# A minibinder against a DUF1844 domain

The binder covers a largely nonpolar helical face of its target, a DUF1844 domain-containing protein from unclassified Candidatus Omnitrophota. Loops and acidic side chains border this surface. All structures and outcomes here are computed predictions, with no experimental confirmation.

Target sequence: MEEEKKDFVPPKPDFSFFVTTLSLQASIALGQIANPATNKTEEDIVQAKFLIDTLGMLAEKTKGNLNIDESKLLENLLFDLRSVYLSKSKLPLDKKEKND

Starting binder, 93 residues: SEERKKLLKRIVERFVAFLFSRVRRQLEKNGGDEEEAIKVFKSYAKVLFKFVRKLSNNDPEIIEYFKKEVKEHAPDFGFKDFDVDEFFKKLEQ

Predicted structure:
């Protein structure tokens, strides 16, 4: 498949792509995936929580308006991210105290 | 399901377009861009490959679709000596 010629019309908004980009950003902030701009695995647990909470808010605002595949995608993204966040949040609370 | 796979393939297409928009931006920046563009390609492709495996729960149909989409776009950017198959093979190790 060949990409269309470049023009300045942005691609149409896509809900599934949008929430998936937020999930990727959260995965990077959790240190699960390297930051491609730095080639380093970094942790920003505060940013990760913000992104995960944003996805949760989107799930609430879209309740009843997603098709089954969109709904399952968002549920799976949130489940995976929250599981990782909970595991790391025990350590990040200790991390804040470690600055002592 | 076939609908879930169609959704994931559409998402993959958008991520590959994003990957090559980053590569194009790097090529447009300066005269040393081919070497830097390959670095940008490798960094973003590695990240997206890992994420696509996670997103698809290692579904080989989705993973192979991602690789196919990348291979179809790489020649447009002058990567004539770059072995996309070998690149992904190393990432799977």
């Amino acid at each position: 498949m060949e990409e269309e010629k470049k023009d300045f019309v942005p691609p149409k908004p896509d809900f599934s792509f949008f929430v998936t980009t937020l999930s990727l950003q959260a995965s990077i902030a959790l240190g699960q995936i390297a930051n491609p701009a730095t080639n380093k695995t970094e942790e920003d647990i505060v940013q990760a929580k913000f992104l995960i909470d944003t996805l949760g808010m989107l799930a609430e605002k879209t309740k009843g308006n997603l098709n089954i595949d969109e709904s399952k995608l968002l549920e799976n993204l949130l489940f995976d991210l929250r599981s990782v966040y909970l595991s790391k949040s025990k350590l990040p609370l200790d991390k804040k105290e470690k600055n002592d | 399901s076939e609908e879930r796979k169609k959704l994931l393939k559409r998402i993959v297409e958008r991520f590959v377009a994003f990957l090559f928009s980053r590569v194009r931006r790097q090529l447009e920046k300066n005269g040393g861009d081919e070497e830097e563009a390959i670095k940008v390609f490798k960094s973003y492709a590695k990240v997206l490959f890992k994420f696509v495996r996670k997103l698809s729960n290692n579904d080989p149909e989705i993973i192979e679709y991602f690789k196919k989409e990348v291979k179809e776009h790489a020649p447009d950017f002058g990567f004539k000596d770059f072995d996309v198959d070998e690149f992904f093979k190393k990432l799977e190790q």

Initially, binder helix 1 lies along target Ser16, Phe17 and Thr20 and reaches target Asp14, Asp69 and Leu73. Binder helix 2 meets target Thr20, Ser23 and Leu24 and the loop from Gln32 to Pro36. Each variant is made from and compared with the reference, the best design so far. All substitutions are in the binder.

## The central patch and its surroundings

Phe51Tyr, in helix 2, is predicted to be neutral. The original ring packs against target Thr20, Ser23, Leu24 and Ile33. Tyrosine keeps most of that packing and hydrogen bonds to target Ser23 and the Thr20 backbone, while binder Lys54 loses its hydrogen bond to target Gln32. The changes may offset each other, and Phe51 stays.

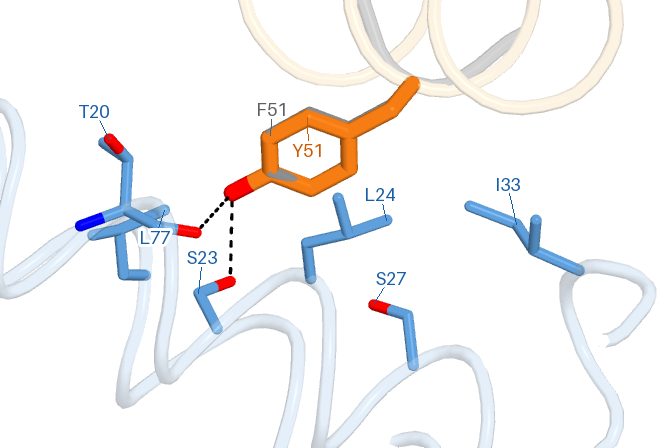
Phe51Tyr beside target Thr20, Ser23, Leu24 and Ile33, with the old side chain gray, the new one orange and target residues blue. In every panel, a dashed line is a polar contact in that particular model; a bond that most other predictions lack is treated as absent in the text.

Combining Glu3His, Arg10His, Phe51Gln and Leu55Asp gives a large predicted loss. No reliable bound arrangement emerges. In the reference, binder Glu3 grazes target Asp69, Arg10 forms a salt bridge with target Asp14, and Phe51 and Leu55 both cover target Thr20. Polar groups on this nonpolar patch are a plausible cause, though no substitution is isolated.

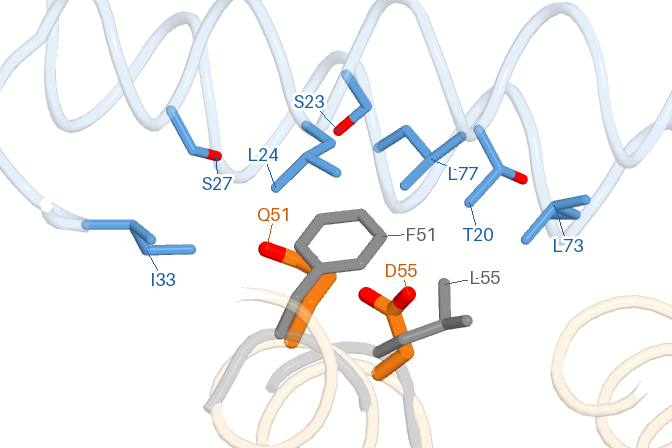
Phe51Gln and Leu55Asp overlaid on the reference pose, near target Thr20, Leu24, Ile33 and Leu73.

Leu27Tyr, in helix 1, makes no predicted difference. Neither side chain has a lasting contact with the target. The hydrogen bond from binder Lys54 to target Gln32 disappears again, suggesting that it matters little.

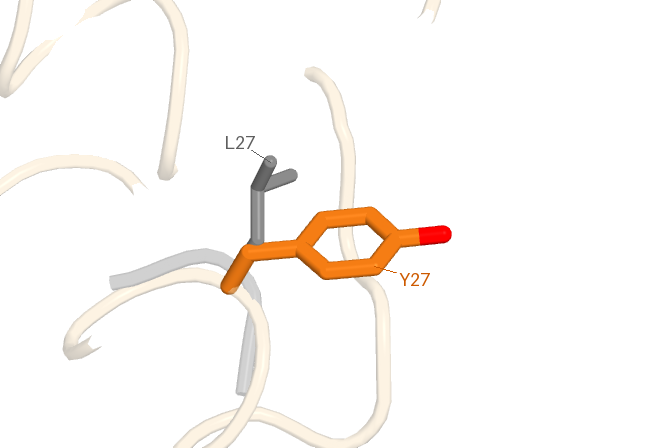
Leu27Tyr, with no target residue near enough to be drawn.

The predicted effect of His73Leu is also neutral. This helix 3 position has no persistent target contact with either residue, so the added hydrophobicity has nothing to cover. The starting design remains the reference.

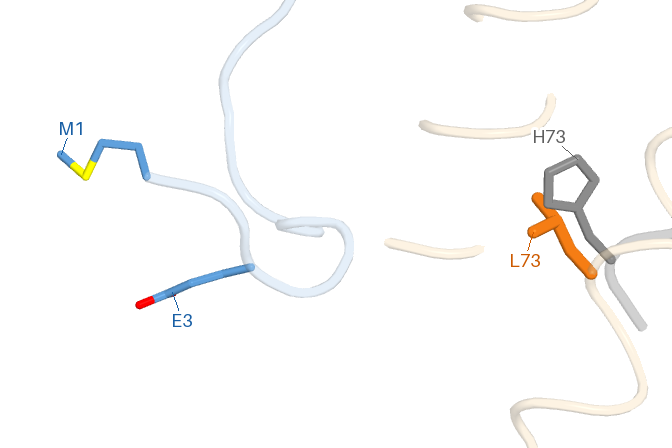
His73Leu with target Met1 and Glu3.

## Nonpolar packing from both helices

Leu7Ala, Arg24Gly, Phe51Leu and Leu55Met together are predicted to be strongly deleterious. The binder cannot be placed with confidence. Its Leu7 normally rests on target Ser16, Asp69 and Leu73, while its Arg24 has no stable partner. Positions 51 and 55 stay nonpolar over target Thr20, so hydrophobicity there does not suffice in this combination. Reduced packing may contribute, as may glycine's tendency to destabilize helices.

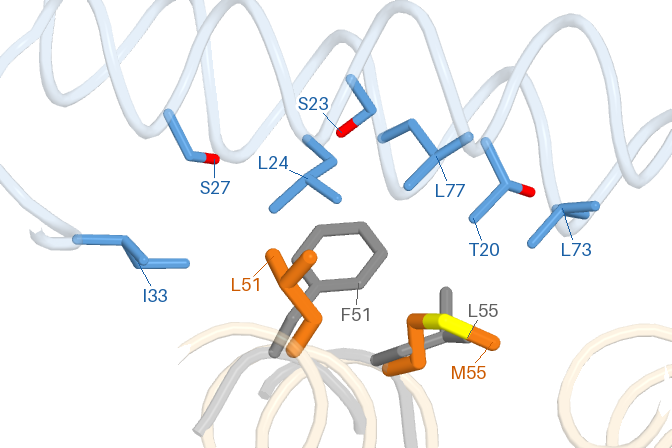
Phe51Leu and Leu55Met superimposed on the reference pose, with target Thr20, Ser23, Leu24 and Ile33.

For Ile11Ala with Glu28Asp, Leu48Gln and Glu72Ile, the predicted effect is sharply negative. The binding mode becomes uncertain. Of the original residues, only Ile11 packs substantially, against target Ser16, Phe17 and Thr20. Binder Leu48 skims target Leu24, and the two glutamates make no regular contact. Alanine could leave a gap at the interface, but glutamine at 48 could also disturb the binder's fold.

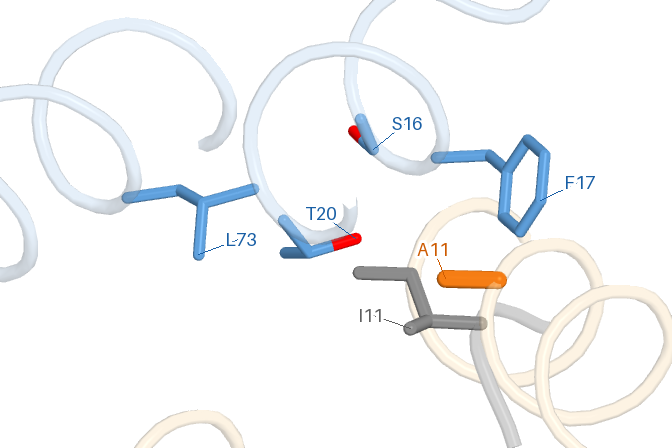
Ile11Ala with target Ser16, Phe17, Thr20 and Leu73.

## Helix 1 and the acidic rim

The set Glu3Ser, Arg14Lys, Phe18Leu and Tyr44Trp is predicted to be beneficial. Ser3 hydrogen bonds to target Asp69, which the glutamate only brushed, and removing a negative charge beside that aspartate plausibly helps. Lys14 packs on target Asp14 and Phe17, giving up the arginine's salt bridge to Asp14 and hydrogen bond to the target Lys12 backbone. Leu18 lightly touches target Phe17, where Phe18 had no steady contact, and Trp44 sits on target Pro36 as the tyrosine did.

Binder Leu7 also loses target Ser16, and binder Phe15 loses target Leu24. Credit cannot be divided among the four substitutions, and all carry forward into the new reference.

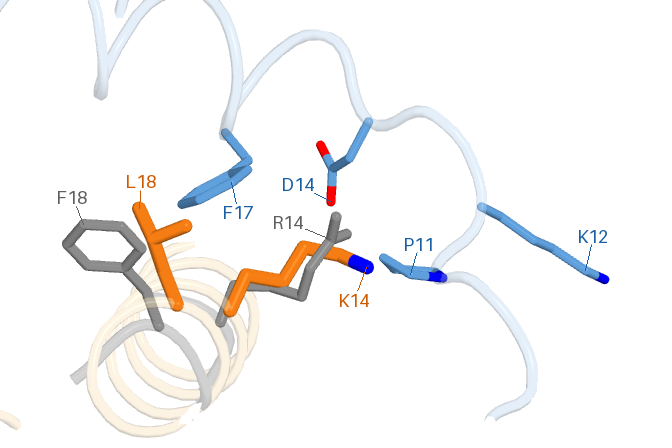
Arg14Lys and Phe18Leu with target Pro11, Lys12, Asp14 and Phe17.

Arg4Lys brings neither a predicted gain nor a loss. Arginine just reaches target Asp69 and Asn76, and lysine only Asp69, so the swap keeps a positive charge at a marginal contact. New packing between binder Ser21 and target Phe8 brings no evident benefit, and Arg4 is kept.

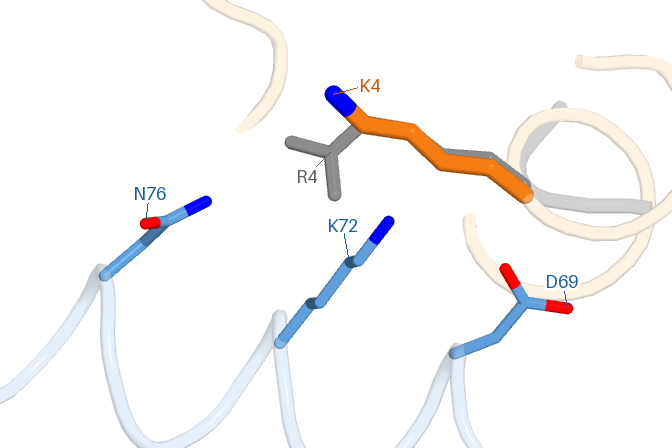
Arg4Lys with target Asp69, Lys72 and Asn76.

Arg10Glu is predicted to be neutral. The charge reversal removes the salt bridge to target Asp14, and binder Lys14 stops packing on that aspartate too. The pairing appears dispensable, perhaps because water competes well for charges at the rim. The reference retains Arg10.

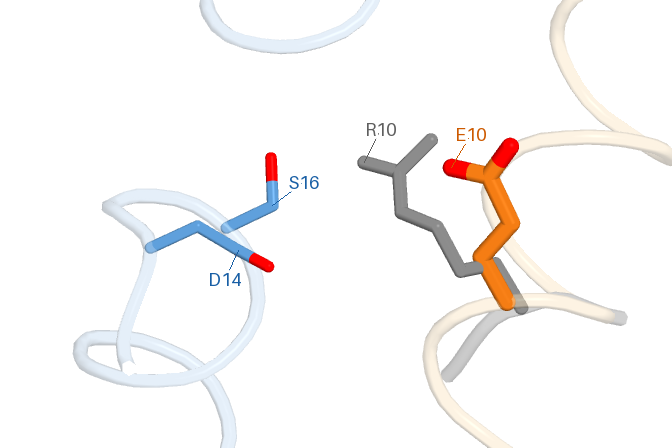
Arg10Glu with target Asp14 and Ser16.

## The target's helical face and the binder's periphery

A large predicted loss follows from Lys29Arg, Phe51Ile, Lys54Tyr and Leu55Lys. The complex has no dependable model. In the reference, binder Lys29 makes no lasting contact and Lys54 only grazes target Ser27. The likelier causes are therefore the loss of the ring that spans target Thr20 to Ile33 and a charge replacing the leucine on target Thr20.

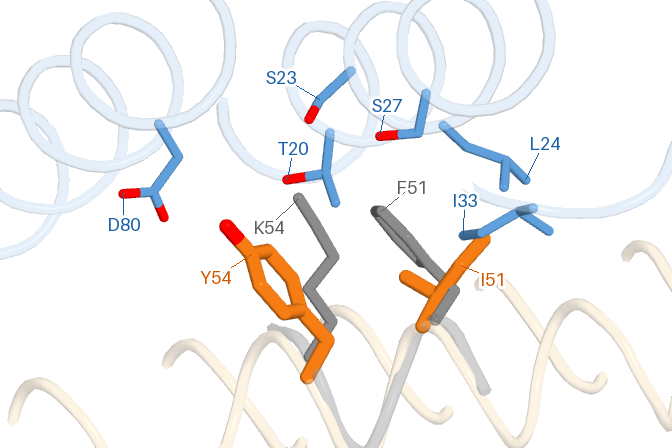
Phe51Ile and Lys54Tyr overlaid on the reference pose, near target Thr20, Leu24, Ser27, Ile33 and Asp80.

Arg10Asn, Ile11Gln, Phe51His and Leu55Arg are jointly predicted to be highly deleterious. No trustworthy pose is found. Since Arg10Glu alone tolerates losing the salt bridge, suspicion falls on the other substitutions. Each replaces a nonpolar side chain packed on target Thr20 with a polar or charged one that is costly to bury.

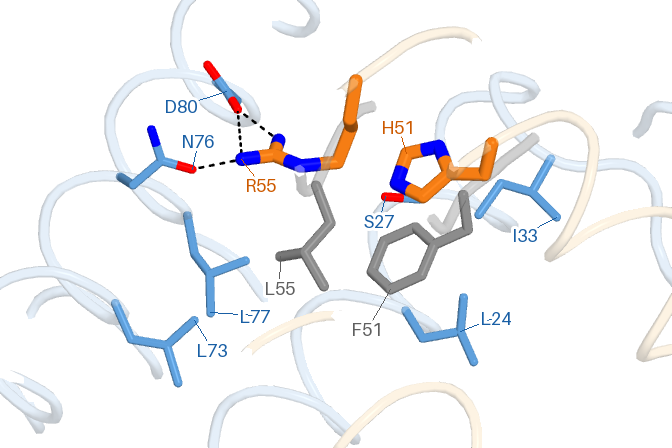
Phe51His and Leu55Arg with target Leu24, Ile33, Leu73, Leu77 and Asp80.

With Arg25Tyr, the prediction is essentially unchanged. Neither residue at this helix 1 position holds a contact with the target, and the substitution is not kept.

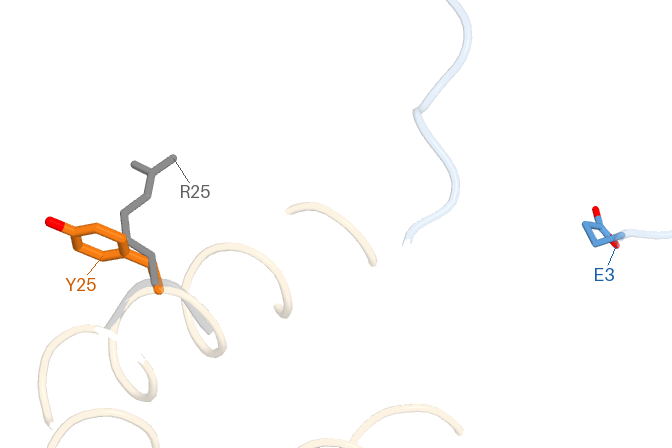
Arg25Tyr with target Glu3.

The predicted effect of Arg4Gln, Leu7Ala, Arg10Leu and Ser43Leu is strongly negative. Gln4 remains marginal, near target Asp69 and Lys72. Ala7 still meets target Asp69 but loses the leucine's packing on target Leu73. Leu10 has no steady partner, and binder Lys14 leaves target Asp14. Leu43 packs on target Asn39, whereas the serine met target Pro36. Because losing the Asp14 contacts is tolerated in Arg10Glu, the lost packing at 7 or 43 seems the more probable cause.

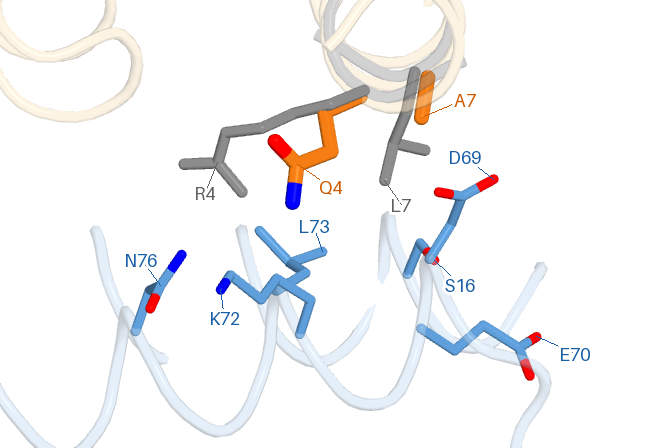
Leu7Ala and Arg4Gln with target Ser16, Asp69, Lys72, Leu73 and Asn76.

## The Pro36 loop and the Phe17 patch

Val47Ala yields a predicted gain. Valine in helix 2 packs on target Ile33 and Pro36, while alanine touches only Pro36, so the contacts alone do not explain the result. The smaller residue may let the loop settle more comfortably, and alanine also favors helices more than valine does. This variant becomes the reference.

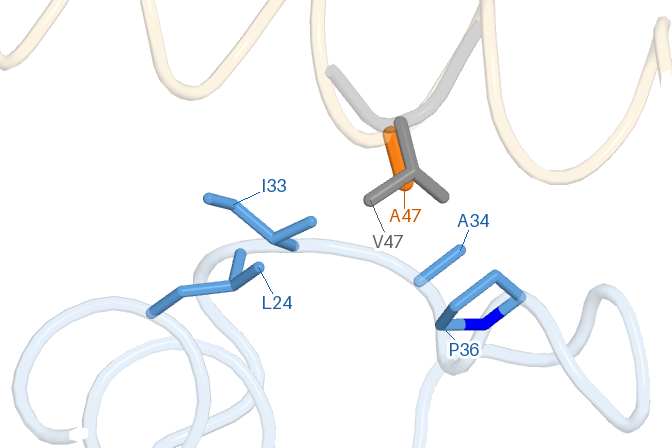
Val47Ala with target Leu24, Ile33, Ala34 and Pro36.

Lys14Met, Ala17Lys, Ala47Lys and Lys54Gln together produce a large predicted loss. Where the binder sits becomes unclear. In the current reference, its Lys14 lies on target Asp14 and Phe17, its Ala17 has no stable contact, and its Lys54 forms a salt bridge with target Asp80. A long, charged lysine may fit poorly where Ala47 meets target Pro36, although the lost charges at 14 and 54 could also matter.

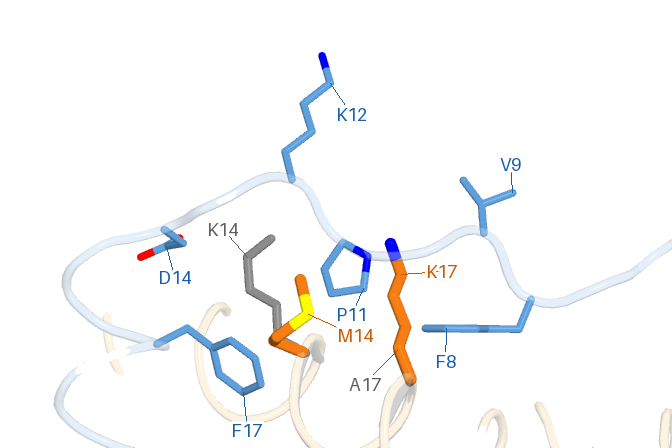
Lys14Met and Ala17Lys superimposed on the reference pose, with target Phe8, Lys12, Asp14 and Phe17.

The combination of Ser3Leu, Ile11Pro, Phe15Ile and Leu18Tyr is predicted to be strongly deleterious. Leu3 loses the hydrogen bond to target Asp69. Pro11 trades target Ser16 and Thr20 for Leu73, and proline probably distorts helix 1. Phe15 covers target Phe17, Thr20, Thr21 and Leu24 in the reference, whereas isoleucine keeps only Thr20.

Tyr18 goes beyond the leucine's light touch to pack on target Phe17 and Thr21, and binder Leu48, Lys54 and Phe77 pick up target Leu24, Gln32 and Phe8, respectively. These additions evidently do not compensate, and binder Leu7 and Leu55 also lose target Leu73 and Thr20.

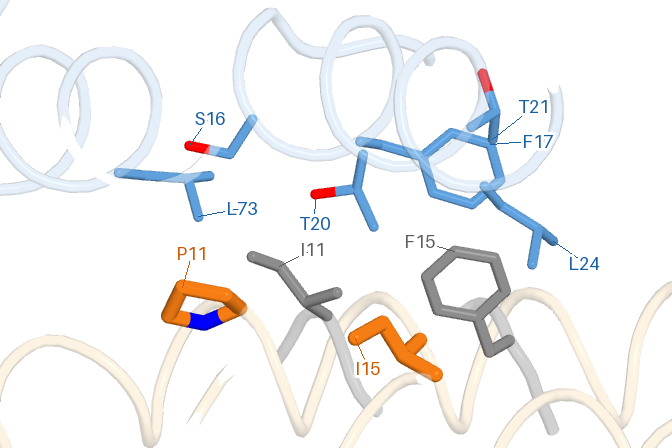
Phe15Ile and Ile11Pro with target Ser16, Phe17, Thr20, Thr21, Leu24 and Leu73.

## The complete interface

The best design carries Glu3Ser, Arg14Lys, Phe18Leu, Tyr44Trp and Val47Ala. It represents a large predicted gain over the start, and its interface is modelled with confidence.

Final binder: SESRKKLLKRIVEKFVALLFSRVRRQLEKNGGDEEEAIKVFKSWAKALFKFVRKLSNNDPEIIEYFKKEVKEHAPDFGFKDFDVDEFFKKLEQ

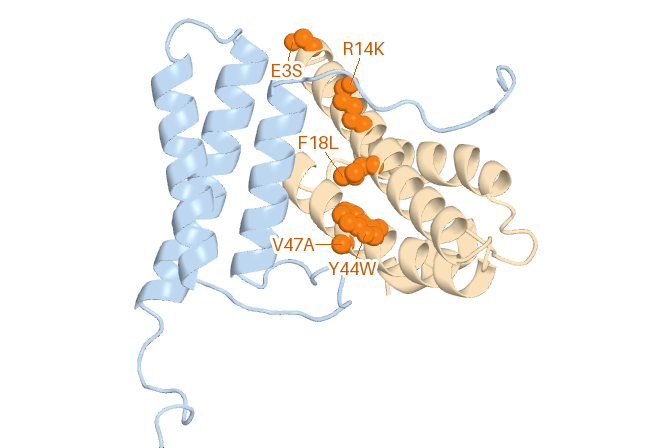
The final complex, with the target pale blue, the binder pale orange and side chains that differ from the start as orange spheres.

The predictions favor a nonpolar cluster of binder Ile11, Phe15, Phe51 and Leu55 around target Thr20, with Leu7 on target Leu73. Position 51 suits an aromatic ring, either phenylalanine or tyrosine. Shrinking these residues or making them polar accompanies large predicted losses, though always alongside other substitutions. Against target Pro36, alanine is favored over valine at binder position 47, flanked by Ser43 and Trp44.

At the rim, the favored design pairs binder Ser3 with target Asp69, Lys14 with target Asp14 and Phe17, Lys50 with the target Gln32 backbone and Ile33, and Lys54 with target Asp80. None is tested alone, and the neutral Arg10Glu shows that a modelled salt bridge need not matter. Single substitutions at binder positions 4, 25, 27 and 73 offer no predicted benefit. The predictions argue for avoiding charges on the central patch, bulk at position 47, and glycine or proline within helix 1.